Substitutions in a minibinder against an Alteromonadaceae phosphate ABC transporter substrate-binding protein

The binder covered a largely helical surface of the target, a phosphate ABC transporter substrate-binding protein from Alteromonadaceae, where nonpolar side chains lie among charged ones. All structures and binding outcomes described here were computed, and none was measured.

Target sequence: MLSRLIAMIFMFFCCQSGAEELVVVVNKANPVTTLQKSQIIDIYMGKFVAFPNGASAFPVDFESDMSLRTAFFETLLEQPVSRVNAYWSRLRFAGKVRPPAKERTVQGVLAYIRDNPGGVGYLPANAVTPDVKVVYRLE

Starting binder sequence (66 residues): SYMEYFKIKQEVFKDYAKRRGLNFTEDEIFDYLMMIDDDNGYNVPKTEEEKEKLGKKLLEKIKKIL

Folding the sequences together gives this model.
Amino acid sequence: MLSRLIAMIFMFFCCQSGAEELVVVVNKANPVTTLQKSQIIDIYMGKFVAFPNGASAFPVDFESDMSLRTAFFETLLEQPVSRVNAYWSRLRFAGKVRPPAKERTVQGVLAYIRDNPGGVGYLPANAVTPDVKVVYRLE
Amino acid sequence: SYMEYFKIKQEVFKDYAKRRGLNFTEDEIFDYLMMIDDDNGYNVPKTEEEKEKLGKKLLEKIKKIL
Repeated sequence: MLSRLIAMIFMFFCCQSGAEELVVVVNKANPVTTLQKSQIIDIYMGKFVAFPNGASAFPVDFESDMSLRTAFFETLLEQPVSRVNAYWSRLRFAGKVRPPAKERTVQGVLAYIRDNPGGVGYLPANAVTPDVKVVYRLE
Repeated sequence: SYMEYFKIKQEVFKDYAKRRGLNFTEDEIFDYLMMIDDDNGYNVPKTEEEKEKLGKKLLEKIKKIL
């Protein structure tokens, strides 16, 4: 009985600590090794869409109805994702800033980054492949 | 953190604008503060004078992008 209780507590603890961790990834060949949170915000909010070395960044996002996108922006900005949606709705009419490219799948994001040397994306840490390089961990 | 300080800027600017009769919505404050480049440090204002200085600085930067 005691060994079953310890196993159940251990499984419960592992499930709680196994909450999906999001990572920001770039093309494997990109010389950037790390990004700061402020740089990720600059890229994804269209403020300064470039890497620290000055090369252009080409961010990719998930479609607005995807929970992965909600998790990313709410963790990154500590603001409701509705604020991000309203931000882009307002700015697209100004014509100064283009929102990130859109994908519907983790595989689509991986393919985008593999095929674009300046690509930057986000995905669950357990979805990372050798085609990409992790430059930031959200949690 | 970056966003903890950003939230402080939102509140400081909201109060600053209100005292001056400037009508900014919370979404507009978010948009404008996100677009300006003012993050040279995370110096939390502790006095009303420091808050006034920060609010004035933020307004001047926002005017440049309007």

In the starting model, the binder's first helix placed Tyr2 against target Ser38 and Ile41, Met3 against Leu77 and Glu78, and Lys7 in a salt bridge with Glu78. Its second helix laid Phe30, Met34 and Met35 across a patch including target Met45, Tyr87 and Leu91. Binder Glu26 and Asp27 paired with target Arg83, and Asp31 with Arg90. Each round altered the current lead, initially this design, and all substitutions refer to the binder.

Round 1 introduced M3D+F30I, and predicted affinity declined from that of the current lead. Met3 had rested on target Leu77 and Glu78, and Phe30 on Met45, Gln79, Arg83 and Tyr87, but the variant could not be placed reliably. Either an acid near Glu78 or the loss of the aromatic ring could have been responsible.

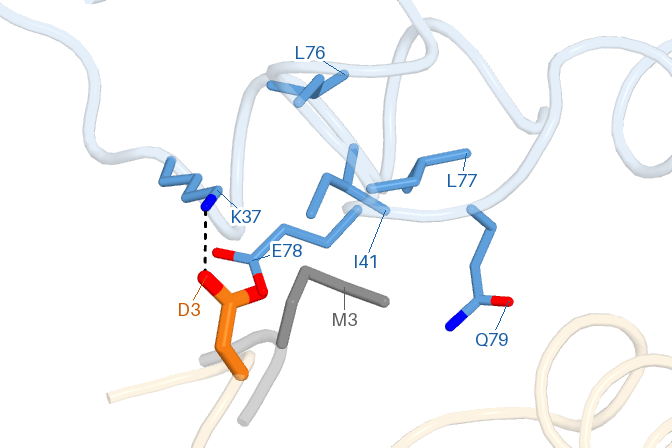
M3D beside target Ile41, Leu77 and Glu78, with the old side chain gray, the new one orange and target residues blue. Each close-up shows one of several predicted models, with close polar atoms joined by dashes; only those that persist from model to model count as bonds in the text.

For the E26D variant of round 2, the predicted strength of binding persisted. Glu26, in the second helix, had formed a salt bridge with target Arg83, which the shorter aspartate only grazed. That pairing appeared dispensable, and the lead was unchanged.

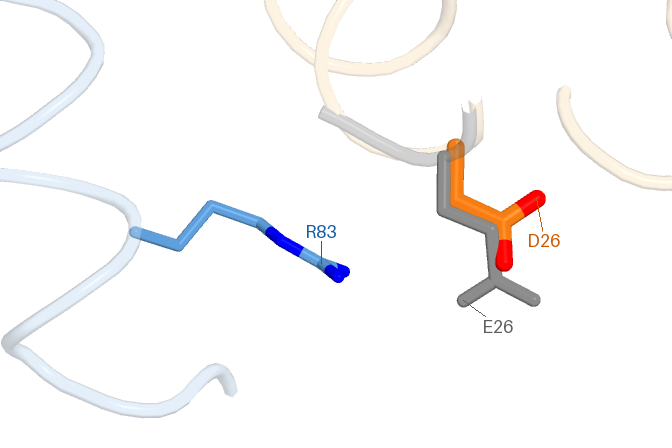
E26D shown with target Arg83.

In round 3, the binder carrying K7L showed essentially no change in predicted affinity. Leucine gave up the salt bridge to target Glu78 and only brushed Gln79, while binder Phe30 lost contact with Met45 and Gln79. These losses seemed to cost little, but the substitution was not kept.

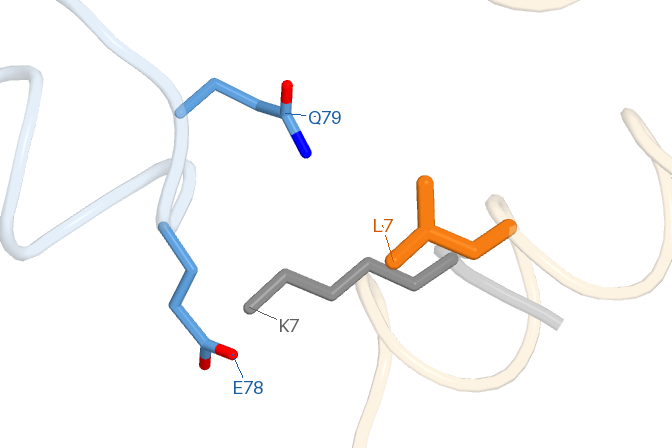
K7L shown with target Glu78 and Gln79.

Round 4 evaluated F30L, and the result was a looser predicted binder than the current lead. No dependable arrangement of the complex emerged. Leucine is hydrophobic but lacks a broad, flat ring, suggesting that nonpolar character alone could not fill the space among target Met45, Gln79, Arg83 and Tyr87.

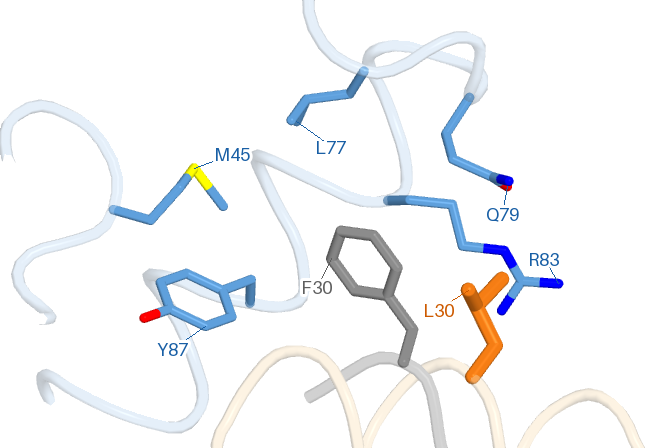
F30L among target Met45, Gln79, Arg83 and Tyr87.

According to the prediction, the Y2N variant of round 5 bound much as the current lead did and was not adopted. Asparagine exchanged the tyrosine's contact with target Ile41 for a hydrogen bond to Ser38, and the backbone hydrogen bond to target Lys47 passed from binder Ile36 to Met34. Polar contact may have offset the lost packing.

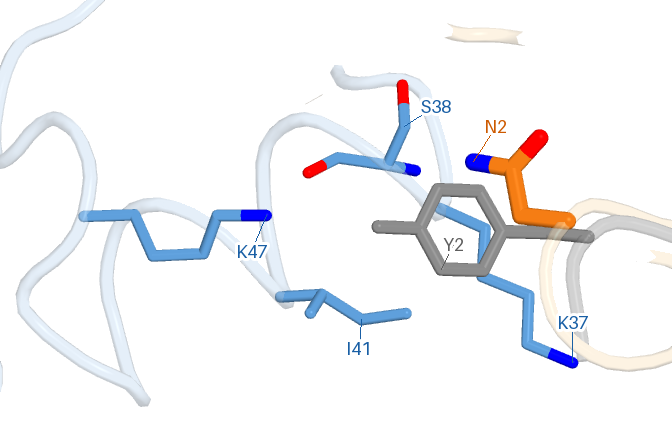
Y2N near target Ser38, Ile41 and Lys47.

With M35L in round 6, the modelled complex seemed more tightly bound, and this design became the current lead. Both side chains, at the end of the second helix, lay against target Leu91. The less flexible leucine may have settled there more readily. The contacts alone did not explain the gain, since the Lys7 salt bridge and Phe30's contacts with target Met45 and Gln79 dropped out of this model.

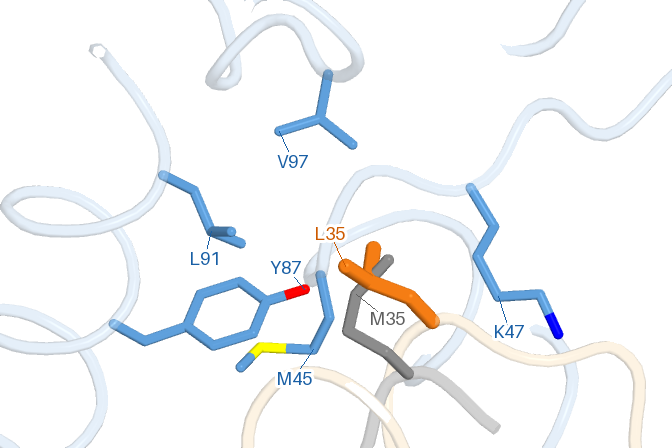
M35L near target Tyr87 and Leu91.

Round 7 introduced I65Y, and predicted affinity did not depart appreciably from that of the current lead. Ile65, in the third helix, had made a backbone hydrogen bond to target Lys96, whereas tyrosine made only glancing contact. This peripheral position seemed to contribute little, and isoleucine stayed.

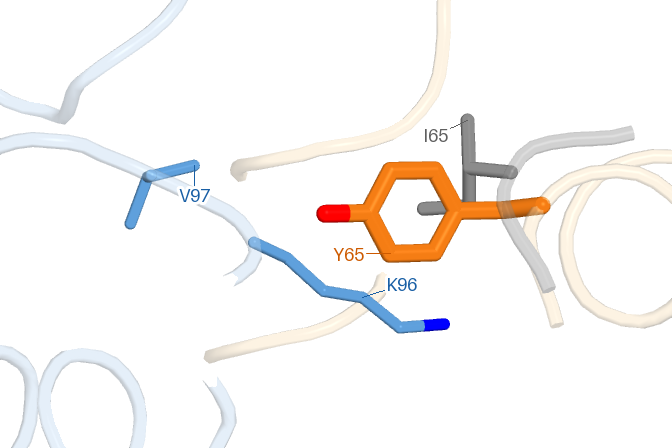
I65Y shown with target Lys96 and Val97.

For the D31S variant of round 8, the predicted strength of binding grew greatly, and the substitution was carried forward. Asp31 had touched target Tyr87 and formed a salt bridge with Arg90, while serine lay against both and hydrogen-bonded to Arg90. Binder Tyr2 gained a hydrogen bond to target Lys47, Met3 reached Ile41, and Lys7 regained Glu78, although Asp27 let go of Arg90 and Ile36 of Lys47. A small neutral side chain, cheaper to shield from water than a carboxylate, may have let both helices seat better.

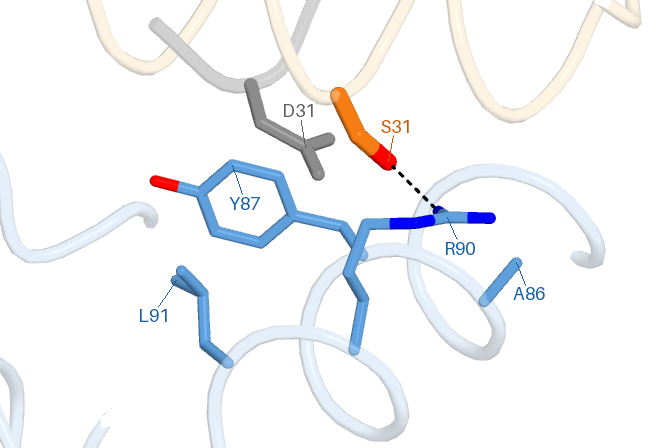
D31S beside target Tyr87 and Arg90.

In round 9, the binder carrying M3F showed a large loss of predicted affinity against the current lead. Met3 had fitted against target Ile41 and Leu77, whereas phenylalanine met Leu77 and Glu78 but not Ile41. The rigid ring probably could not follow a surface that suited the flexible methionine.

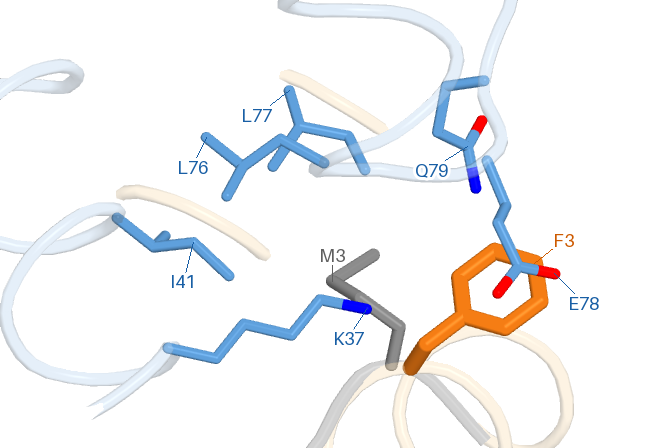
M3F among target Ile41, Leu77 and Glu78.

Round 10 evaluated K7Y, which gave a looser predicted binder than the current lead. The salt bridge to target Glu78 disappeared, and tyrosine found no lasting partner. The charge pair may have mattered more in this lead than in the starting design, which had tolerated leucine.

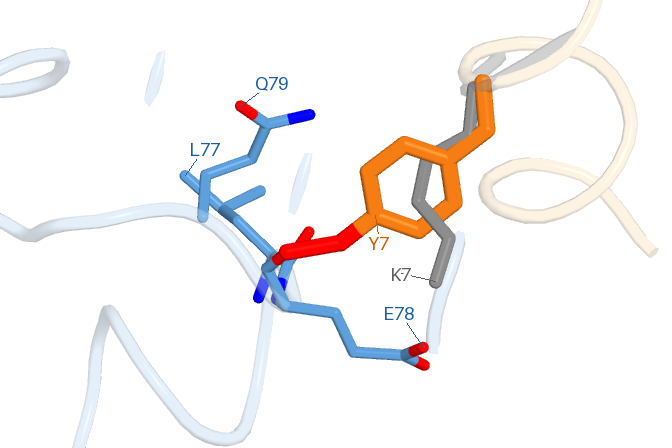
K7Y near target Glu78 and Gln79.

According to the prediction, the K7N variant of round 11 bound worse than the current lead. Asparagine traded the Glu78 salt bridge for a hydrogen bond to target Gln79, while binder Gln10 lost its own bond to Gln79 and Asp27 left Ala86. The new bond apparently did not compensate, and lysine was retained.

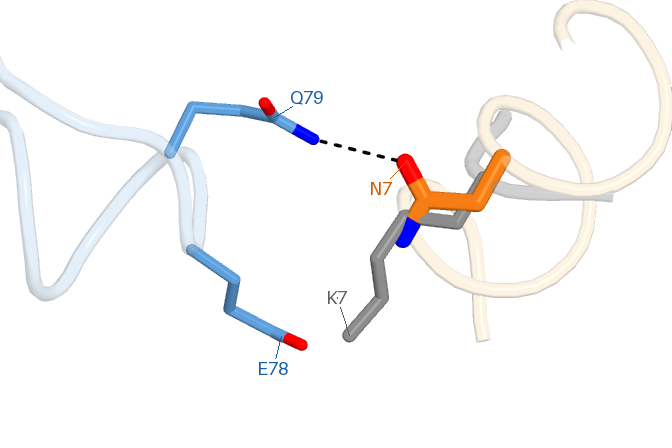
K7N shown with target Glu78 and Gln79.

With E26W in round 12, the modelled complex seemed about as tightly bound as the current lead, which remained in place. Tryptophan lay against target Arg83, and neither position 26 nor binder Asp27 kept a salt bridge to it. As with aspartate earlier, the result suggested a permissive position.

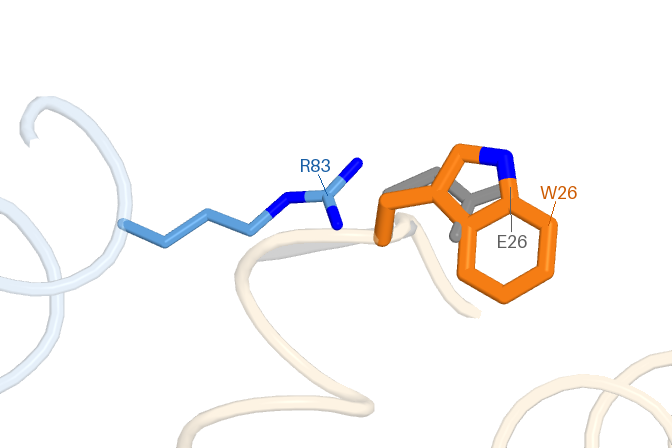
E26W shown with target Arg83.

Round 13 introduced D27P, and predicted affinity stayed level with that of the current lead. Asp27 had paired with target Arg83 and touched Ala86, while proline merely skimmed Arg90. Proline is often accommodated near the start of a helix, and the lost charge pair seemed unimportant. The substitution was not retained.

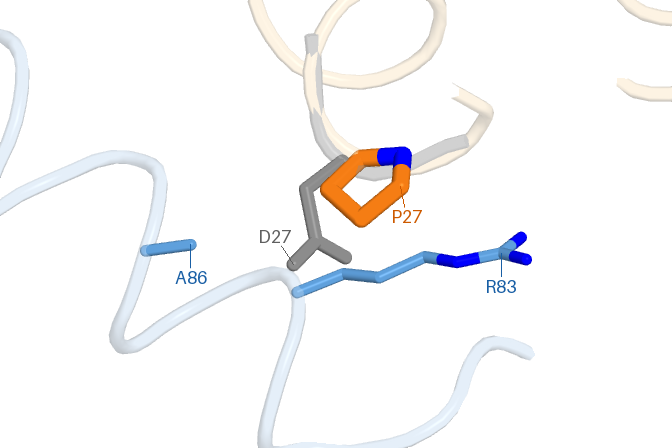
D27P near target Arg83 and Ala86.

For the F30R+L35Y variant of round 14, the predicted strength of binding shrank sharply, and no reliable binding geometry was found. Arginine replaced the ring next to the positively charged target Arg83, and a bulkier tyrosine replaced the leucine resting on Tyr87 and Leu91. Repulsion and crowding were both plausible, but could not be separated.

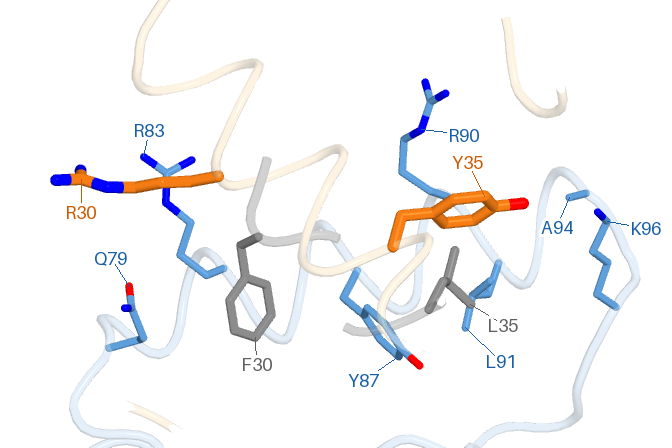
F30R+L35Y near target Arg83, Tyr87, Arg90 and Leu91.

In round 15, the binder carrying E26R+F30Y showed a large loss of predicted affinity, and its placement was uncertain. The first substitution reversed the charge facing target Arg83, and the second added a hydroxyl to the ring lying between Met45 and Tyr87. The tolerance of position 26 cast suspicion on the tyrosine, but neither substitution was tested alone.

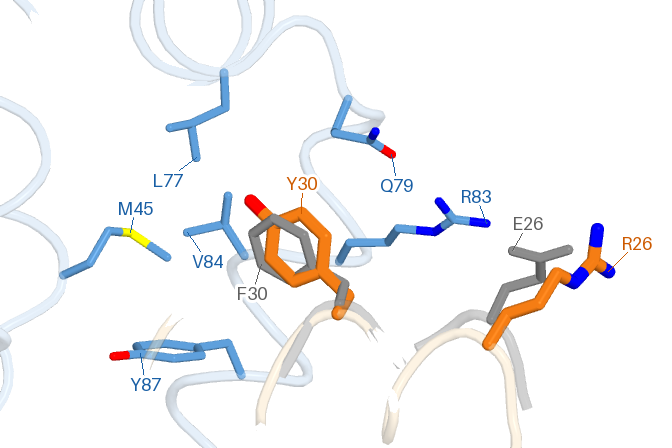
E26R+F30Y near target Met45, Arg83 and Tyr87.

Round 16 evaluated I36M+L66Q, which gave a tighter predicted binder and became the current lead. Neither original loop residue had held a persistent target contact; Met36 now grazed target Lys47, and Gln66 remained unengaged. Binder Asp38 gained a salt bridge to Lys47 but also approached the like-charged target Asp42, and Ser31 lost contact with Tyr87. A shift in the loop may have helped, although neither substitution could be credited individually.

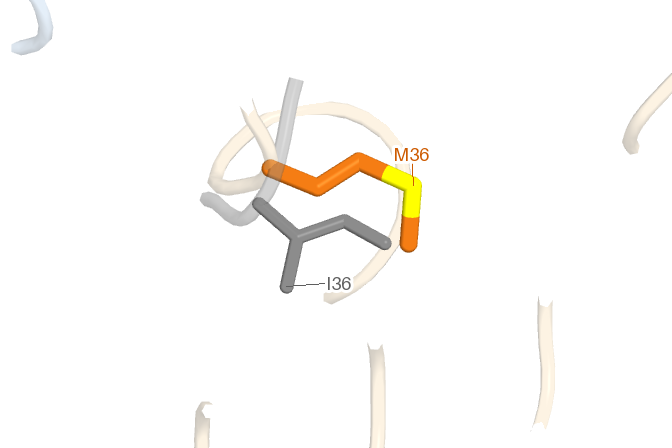
I36M, with no target residue close enough to be drawn.

The best design overall carried D31S+M35L+I36M+L66Q. Its interface was modelled with confidence, and it was predicted to bind far better than the starting design.

Final binder sequence: SYMEYFKIKQEVFKDYAKRRGLNFTEDEIFSYLMLMDDDNGYNVPKTEEEKEKLGKKLLEKIKKIQ

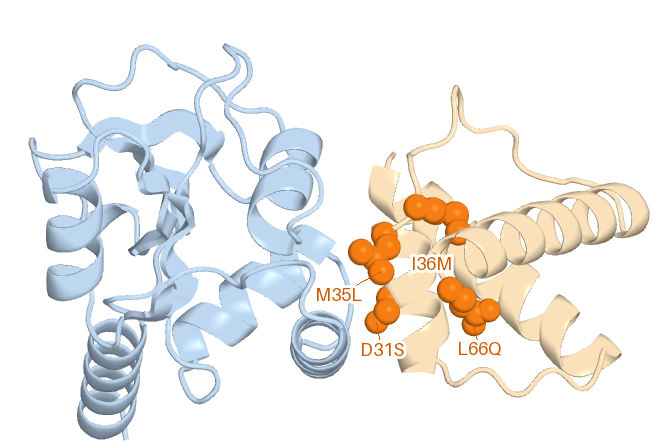
The final complex, with the target pale blue, the binder pale orange and side chains that differ from the start as orange spheres.

Taken together, the predictions favored a nonpolar core with closely matched shapes. Binder position 30 called for phenylalanine against target Met45, Gln79, Arg83 and Tyr87, since every variant replacing it lost predicted affinity, although only leucine was tested alone. Flexible methionine suited position 3 against target Ile41 and Leu77, and leucine suited position 35 against Tyr87 and Leu91. Binder Met34 also lay in this core but was never varied.

Around the core, the predictions favored small, neutral serine over aspartate at position 31, facing target Arg90, and lysine at position 7, facing Glu78, at least in the later lead. Met36 and Gln66 were supported only as a pair. Binder positions 2, 26, 27 and 65 accepted single substitutions without predicted benefit. The changes to avoid were replacement of Phe30, a bulky ring at position 3, and tyrosine or asparagine at position 7.